# Exploring a binder for a Leptospira transposase

The binder covers a largely hydrophobic helical surface near the C-terminus of an IS4 family transposase from Leptospira, along with part of the target's N-terminal loop. It is a 64-residue minibinder that lays two helices across this patch. All structures and outcomes here are computed rather than measured, so real binding may differ.

Target sequence: MVQSLSEDEGVKISTGTILDATIIEVPKQRNTKEENTQVKKGEIPSEWEKDPSKLSQKDTEARWTKKGNKSYYGYKNHISVDSISKFIHEYHVTSANVYDGVASIELLKNRKTLYADSAYRNCDTFMKKMKDKSMIEKICFKGYKNRPLTEKEKKINTRVSRVRSRVEHVFGNMKSYSGKIIMTIGIERAKFQIGLINLVFNFRRFAFLQS

Starting binder: MKKKNKKLYRLMDGYAQFVLWKVYPEVYKKYGDDEEEFEKQSNLVLEILAEDFEEFVRRRRKRR

Co-folded model of the target and the binder:
């Protein structure tokens, strides 16, 4: 795991952390509608069970999700990033259909300040655990047509977004060496490849900070 | 990025390429037929690589 990079003996003040996730696209599967229905239920189509070679090339764990008007198939890389150094402290891999707040509960560690986008406010369990850990909340507010952002909320969002924008560079850097689509089958292979991608980011980040 | 330390950056980028494109295929080749063993071995590899990186960082800090 990459979670121990900020070890400082005798220092008790933790830095702030940024939580975010990116979709990891994988090759789409050419399945019948019935096969897809079975896979979503956690079942293996009987024709695949009879043919180990075919089954080994089927991804039964990747899922579809929507972001805006587009659909994506694959997994998510949920990361906890140091707000100053940009090192990845922790990560969690899920299928793409898992909501960011739910998946990121495992990333709530002993950090003082938490930065995140407004979507994380929609998970009550996440918000409760953050409060139970007495973390300082730096989560953006979302405005709506019938309840636009107040001026105070706009100012908060601007300050929080300045820090959060650092994670965009983290994901962008990763894609420069991992590619847009990751050639993997199943969640265990995805976990390994994503873990390596995250570790590689920290290697490259350390080299950059040494320059 | 400053123009100095291009040698260190190139070395770290080369190591990163090795990790991504050599380590994954070797672990998969050895253990890919056994999903439970693949999970165990991939986690061990990630832990070893992470510990090596943390030790490398600690050694660089002590030089200062």
């Amino acid at each position: 795991m990459v979670q121990s990079l900020s070890e400082d003996e005798g220092v008790k003040i933790s830095t702030g952390t940024i939580l975010d996730a990116t979709i990891i696209e994988v090759p789409k599967q050419r399945n019948t509608k019935e096969e897809n229905t079975q896979v979503k239920k956690g079942e293996i189509p009987s024709e695949w069970e009879k043919d180990p070679s075919k089954l080994s090339q089927k991804d039964t764990e990747a899922r579809w999700t929507k972001k805006g008007n587009k659909s994506y198939y694959g997994y998510k890389n949920h990361i906890s990033v140091d707000s100053i150094s940009k090192f990845i402290h922790e990560y969690h891999v899920t299928s793409a259909n898992v909501y960011d707040g739910v998946a990121s509960i495992e990333l709530l560690k002993n950090r003082k300040t938490l930065y995140a986008d407004s979507a994380y406010r929609n998970c009550d369990t996440f918000m409760k655990k953050m409060k139970d850990k007495s973390m300082i909340e730096k989560i953006c507010f979302k405005g709506y047509k019938n309840r636009p952002l107040t001026e105070k909320e706009k100012k908060i969002n601007t300050r929080v977004s300045r820090v959060r924008s650092r994670v965009e560079h983290v994901f962008g850097n990763m894609k420069s060496y991992s590619g847009k689509i990751i050639m993997t089958i199943g969640i265990e292979r995805a976990k390994f490849q994503i873990g390596l991608i995250n570790l590689v980011f920290n290697f490259r980040r350390f080299a950059f900070l040494q320059s | 990025m400053k123009k100095k330390n291009k040698k260190l950056y190139r070395l770290m980028d080369g190591y990163a390429q090795f990790v991504l494109w050599k380590v994954y295929p070797e672990v998969y080749k050895k253990y890919g037929d056994d999903e439970e063993e693949f999970e165990k071995q991939s986690n061990l590899v990630l832990e070893i690589l992470a510990e090596d990186f943390e030790e490398f960082v600690r050694r660089r800090r002590k030089r200062r």

Each design makes one or more swaps in the current lead, the best binder so far, and is compared with it.

## Design 1

Problem: Would I regret ordering p.Val23Asn, p.Tyr24Ser and p.Val27Thr together?

Solution: Probably; predicted binding gets far worse. In the lead's first helix, Tyr24 and Val27 rest on target Phe192, Val23 grazes it, and Tyr24 also meets target Gln193. The variant has no reliable placement. Polar replacements plausibly strip Phe192 of hydrophobic cover, though no single swap can be blamed.

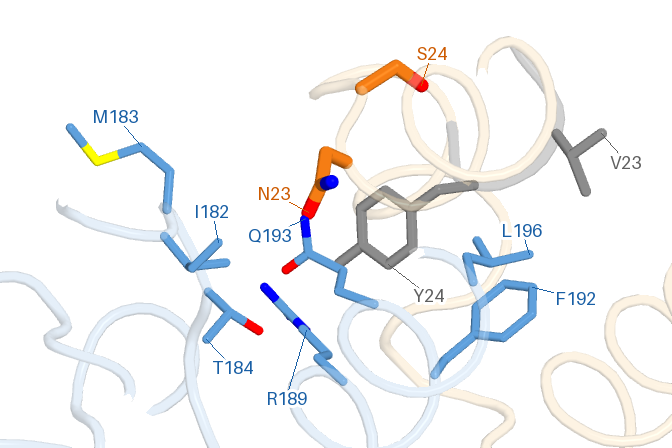
Swaps p.Tyr24Ser and p.Val23Asn overlaid on the lead's pose near target Phe192 and Gln193, with old side chains gray, new ones orange and target residues blue. Each close-up shows one of several predicted models, with close polar atoms joined by dashes; the text follows the consensus of the predictions, so the two can differ.

## Design 2

Problem: Is the p.Leu20Phe variant a stronger binder?

Solution: No, it is predicted to bind about as well. Leu20, in the first helix, contacts target Tyr177, Leu196, Ile197 and Val200. Phenylalanine keeps Leu196 and Ile197 and trades the others for target Ser178, while binder Val19 loses Val200. The ring seems to rearrange the packing without improving it, and Leu20 stays.

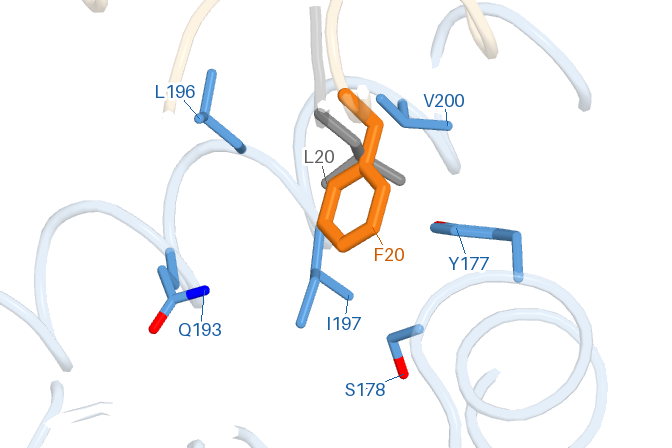
Swap p.Leu20Phe near target Tyr177, Ser178, Leu196 and Ile197.

## Design 3

Problem: Should p.Asp13Tyr be avoided?

Solution: Yes, predicted binding drops sharply. Asp13, in the first helix, forms a salt bridge with target Arg204. With tyrosine, the binder cannot be placed with confidence. Either the lost charge or the added bulk could be responsible.

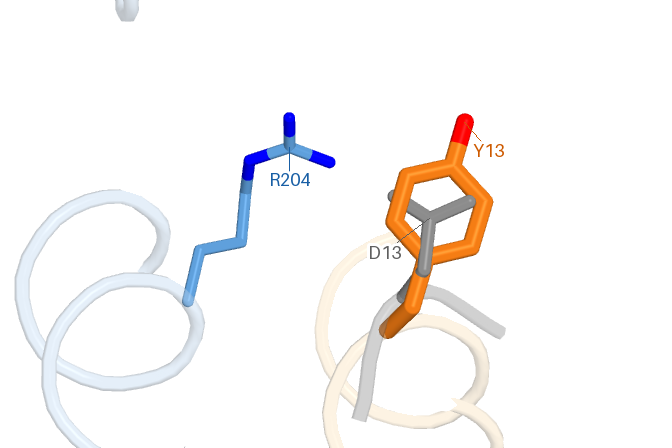
Swap p.Asp13Tyr beside target Arg204.

## Design 4

Problem: Explain whether combining p.Tyr15Phe, p.Phe38Tyr and p.Arg61Leu gains or loses affinity.

Solution: It loses a great deal of predicted affinity. In the lead, Tyr15 lies on target Phe203, Phe38 in the second helix sits against target Glu188, Arg189 and Phe192, and Arg61 only skims the target's N-terminal loop. No dependable complex emerges. An extra hydroxyl might crowd position 38, but the three effects cannot be separated.

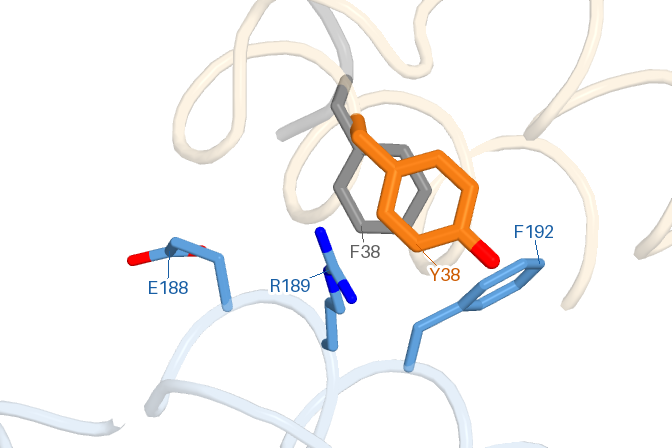
Swap p.Phe38Tyr overlaid on the lead's pose near target Glu188, Arg189 and Phe192.

## Design 5

Problem: Is this binder improved by p.Glu39Lys?

Solution: It appears so; predicted binding improves. Glu39, in the second helix, puts a negative charge beside target Glu188. Lysine keeps the contact, and although no salt bridge appears, relief of repulsion is a likely explanation. This becomes the current lead.

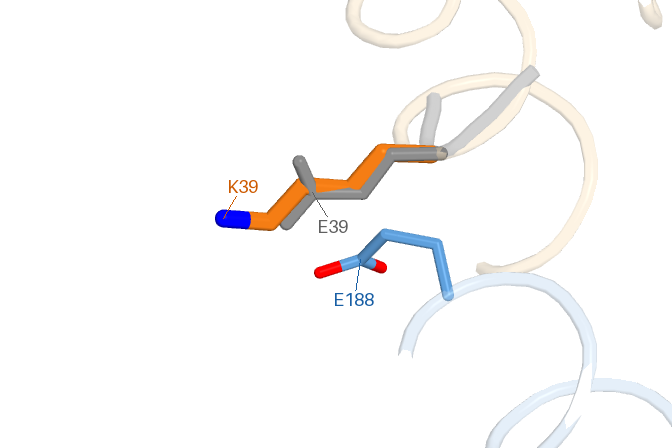
Swap p.Glu39Lys beside target Glu188.

## Design 6

Problem: Is the p.Ala16Ser variant expected to keep, gain or lose binding?

Solution: It is likely to gain binding, by a large margin, and becomes the current lead. Ala16, in the first helix, touches target Val200 and Phe203; serine keeps only Val200. Binder Leu8, Val19 and Val23 pick up target Phe206, Phe203 and Leu196, respectively. Binder Leu20 loses Leu196, Arg61 loses target Glu9, and Asp13 loses its salt bridge, which therefore seems dispensable here. The helix may settle differently, but the contacts do not explain so large a gain.

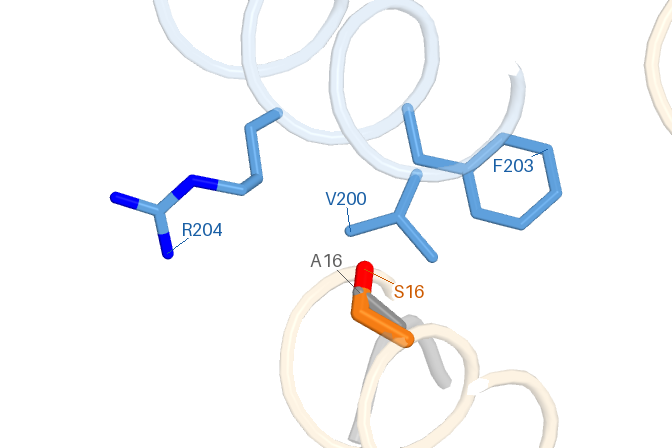
Swap p.Ala16Ser near target Val200, Phe203 and Arg204.

## Design 7

Problem: Is p.Arg58Gln something I'd regret ordering?

Solution: Not really; predicted binding is essentially unchanged. Arg58, late in the second helix, has no consistent partner, and glutamine merely brushes target Gly10. The position seems peripheral, and the lead stands.

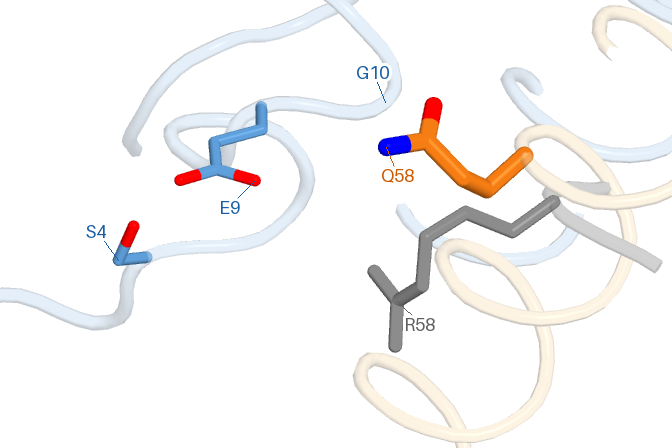
Swap p.Arg58Gln near target Ser4, Glu9 and Gly10.

## Design 8

Problem: Does p.Leu49Lys make a stronger binder?

Solution: No, it is predicted to be far weaker. Leu49, midway along the second helix, nestles against target Leu199. The lysine variant finds no convincing fit, probably because burying a charge among hydrophobic side chains is costly.

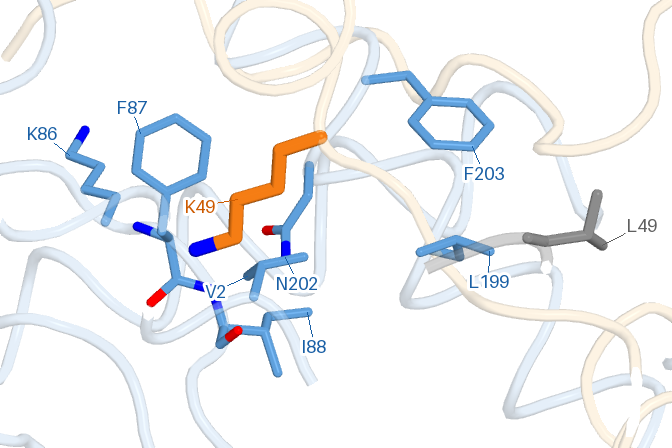
Swap p.Leu49Lys overlaid on the lead's pose near target Phe87, Leu199 and Phe203.

## Design 9

Problem: Should the combination of p.Leu46Ile, p.Glu54Leu and p.Arg61Leu be avoided?

Solution: Not necessarily; it is predicted to be neutral. In the second helix, Ile46 keeps leucine's contacts with target Phe192, Gly195 and Leu196. Leu54 presses on target Leu5 and Asp8, where glutamate only grazes Leu5, and position 61 stays loosely engaged. Binder Leu8 gains target Ala207, but the first-helix contacts gained in design 6 disappear. Gains and losses may cancel; none of these swaps is kept.

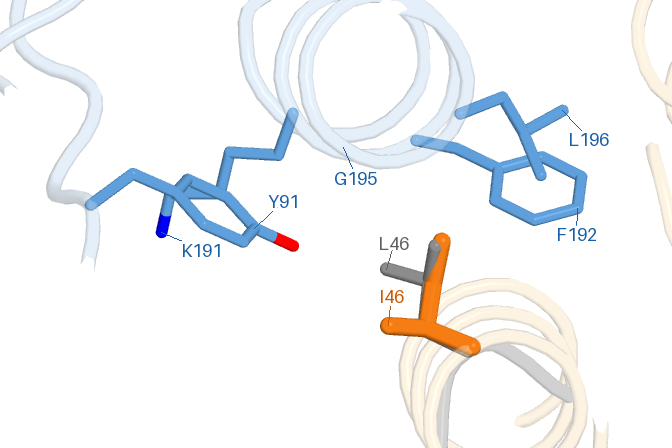
Swap p.Leu46Ile near target Phe192, Gly195 and Leu196.

## Design 10

Problem: Explain whether p.Tyr9His with p.Arg61Leu gains or loses affinity.

Solution: The pair gains predicted affinity and becomes the current lead. Tyr9, in the first helix, has no stable contact at this stage, whereas histidine rests on target Ala207 and hydrogen-bonds to its backbone and to target Ser211. Position 61 shifts its light touch from target Gly10 and Val11 to Phe206 and Gln210, and binder Leu8 gains Ala207. A closer fit at the target's C-terminus may help, though neither swap is tested alone.

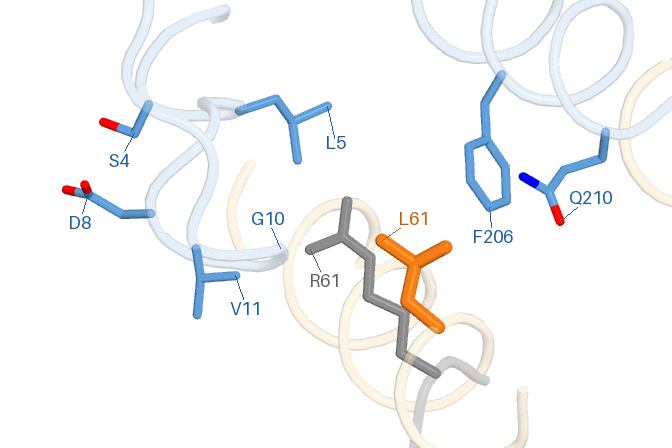
Swap p.Arg61Leu near target Gly10, Val11, Phe206 and Gln210.

## Design 11

Problem: Is the binder improved by p.Tyr15Gln, p.Val19Ala and p.Arg60Trp together?

Solution: It appears so; predicted binding rises, and all three enter the current lead. Gln15 keeps tyrosine's contact with target Phe203. Ala19 only skims target Leu196, Val200 and Phe203, against which valine sits firmly. Trp60, like arginine, lies on target Phe206. Binder Val23 gains target Phe192, while Asn5 and Leu20 lose target Ser211 and Ile197, respectively. Smaller first-helix side chains or aromatic packing by tryptophan could help, but the credit cannot be divided.

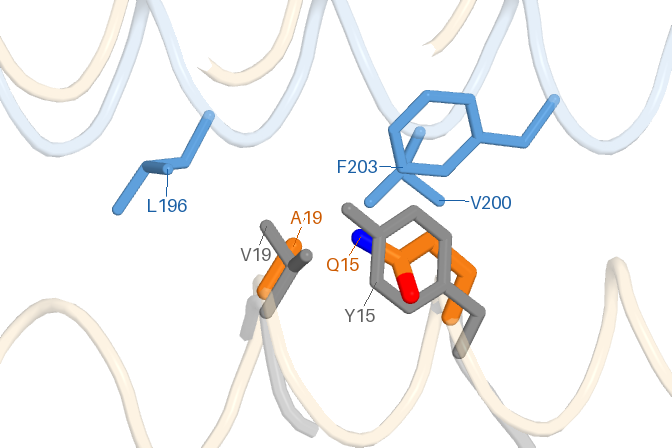
Swaps p.Val19Ala and p.Tyr15Gln near target Leu196, Val200 and Phe203.

## Design 12

Problem: Is the p.Val57Leu variant expected to keep, gain or lose binding?

Solution: It is likely to keep it. Both side chains contact target Leu5 and Phe206 from the second helix, although binder Glu54 loses Leu5. The extra carbon seems to add little, and Val57 stays.

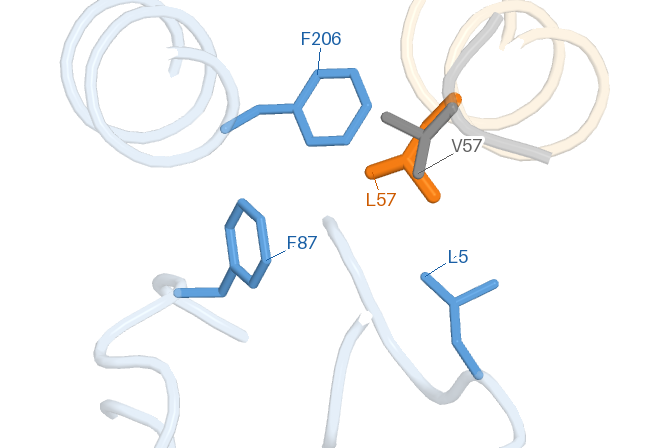
Swap p.Val57Leu near target Leu5, Phe87 and Phe206.

## Design 13

Problem: Would I regret ordering p.Val57Ala?

Solution: Not really; predicted binding barely changes. Alanine still reaches target Leu5 and Phe206. Binder Trp60 gains target Gln210, while Phe53 and Glu54 lose target Phe87 and Leu5, respectively. Position 57 appears tolerant of size, and the lead stands.

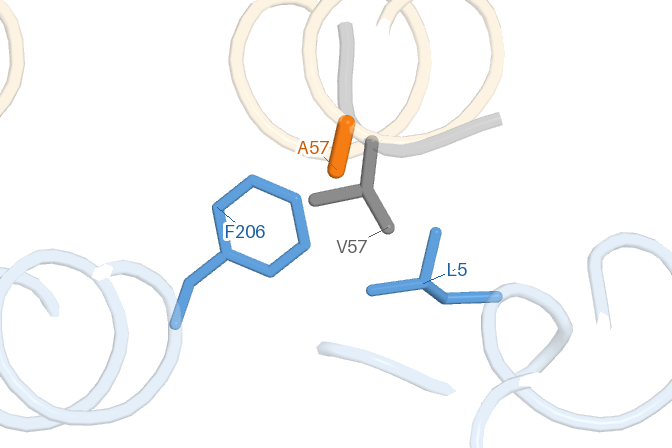
Swap p.Val57Ala near target Leu5 and Phe206.

## Design 14

Problem: Is the p.His9Phe variant a stronger binder?

Solution: No, it is predicted to bind about as well, so His9 stays. Phenylalanine gives up histidine's hydrogen bonds but lies against the same target residues, Ala207 and Ser211. Either packing compensates or those bonds contribute little.

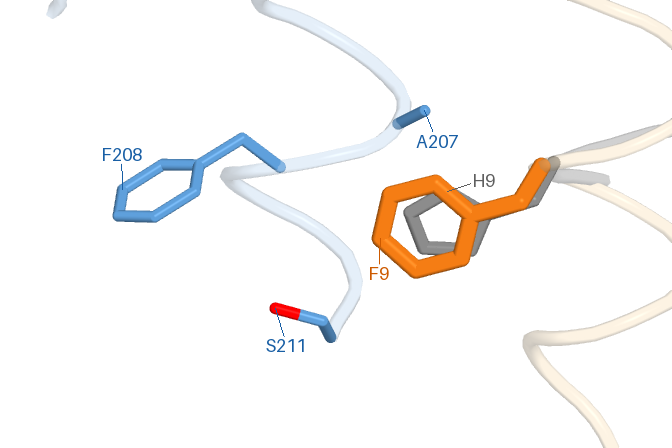
Swap p.His9Phe near target Ala207, Phe208 and Ser211.

## Design 15

Problem: Should p.Leu61Thr be avoided?

Solution: Not necessarily; the prediction is neutral, and Leu61 stays. In the current lead, leucine contacts target Gly10 and Phe206, and threonine does likewise. This spot near the binder's C-terminus apparently accepts a smaller, more polar side chain.

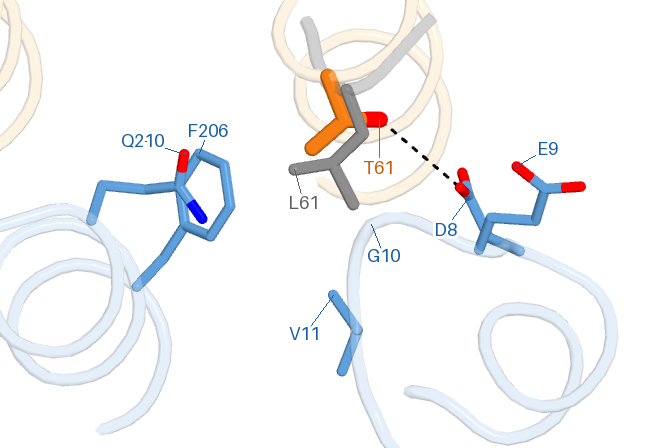
Swap p.Leu61Thr near target Gly10 and Phe206.

## Design 16

Problem: Explain whether p.Ala50Leu with p.Glu54Leu gains or loses affinity.

Solution: Neither; predicted affinity is conserved, and the lead stands. In the second helix, Leu50 firms up alanine's faint contacts with target Met1 and Leu199. Leu54 keeps target Leu5 and adds Val2, but forfeits glutamate's hydrogen bond to the backbone of target Gln3. Binder Asn5 regains target Ser211, and Phe53 loses target Phe87. Packing against a possibly mobile loop may earn little.

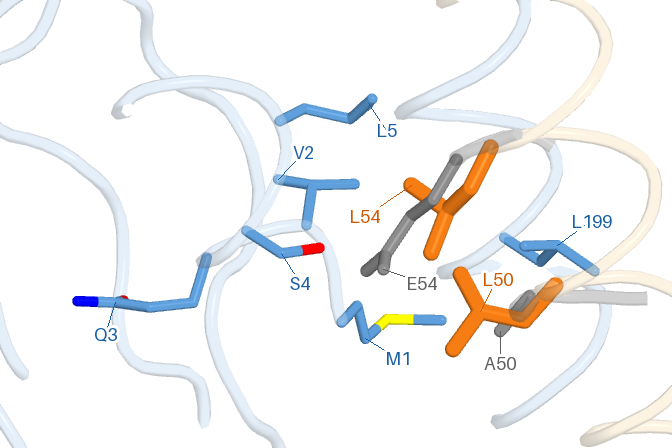
Swaps p.Glu54Leu and p.Ala50Leu near target Met1, Val2, Gln3, Leu5 and Leu199.

## Design 17

Problem: Is this binder improved by p.Ser16Leu?

Solution: It appears not; predicted binding worsens greatly, and Ser16 stays. Leucine keeps serine's contact with target Val200 and adds target Tyr177. However, binder Val23 loses target Phe192 and Leu196, and Phe53 loses target Phe87. The bulkier side chain may prop the binder away from the surface.

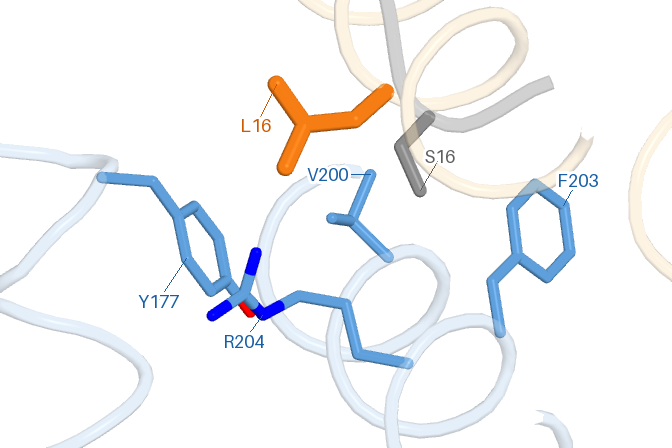
Swap p.Ser16Leu near target Tyr177, Val200, Phe203 and Arg204.

## The best design

Design 11 is the best overall, with a confidently modelled interface and far better predicted binding than the start. It carries p.Tyr9His, p.Tyr15Gln, p.Ala16Ser, p.Val19Ala, p.Glu39Lys, p.Arg60Trp and p.Arg61Leu.

Final binder: MKKKNKKLHRLMDGQSQFALWKVYPEVYKKYGDDEEEFKKQSNLVLEILAEDFEEFVRRWLKRR

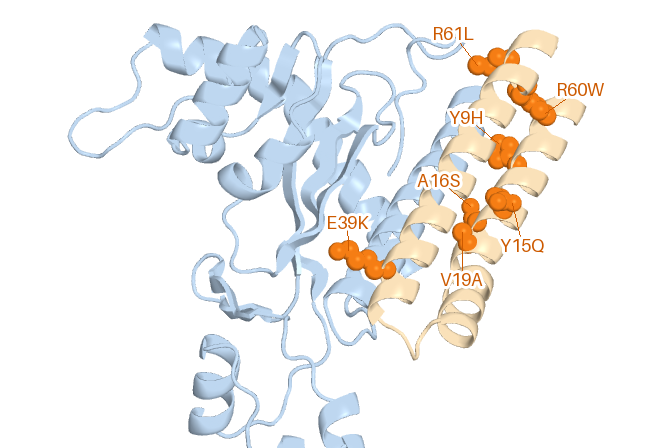
The final complex, with the target pale blue, the binder pale orange and side chains that differ from the start as orange spheres.

## What this target wants

The predictions favor hydrophobic cover along the target's helical face. Binder Val23, Tyr24, Val27, Phe38, Val45 and Leu46 surround target Phe192, and binder Leu49 meets target Leu199. Binder Met12 and Phe53 cover target Phe203, while Leu8, Phe53, Phe56 and Trp60 gather around target Phe206. Several of these positions are never varied, so their role rests on modelled contacts alone.

The predictions also favor a small side chain at binder position 16, with serine the best tried, and lysine over glutamate at 39, beside target Glu188. Binder positions 9, 20, 57, 58 and 61 tolerate some variation.

They argue against leucine at 16, lysine at 49, tyrosine at 13, small polar residues at 23, 24 and 27 together, and the combined swaps of design 4. Extra hydrophobic bulk against the target's N-terminal loop brings no clear predicted gain by itself.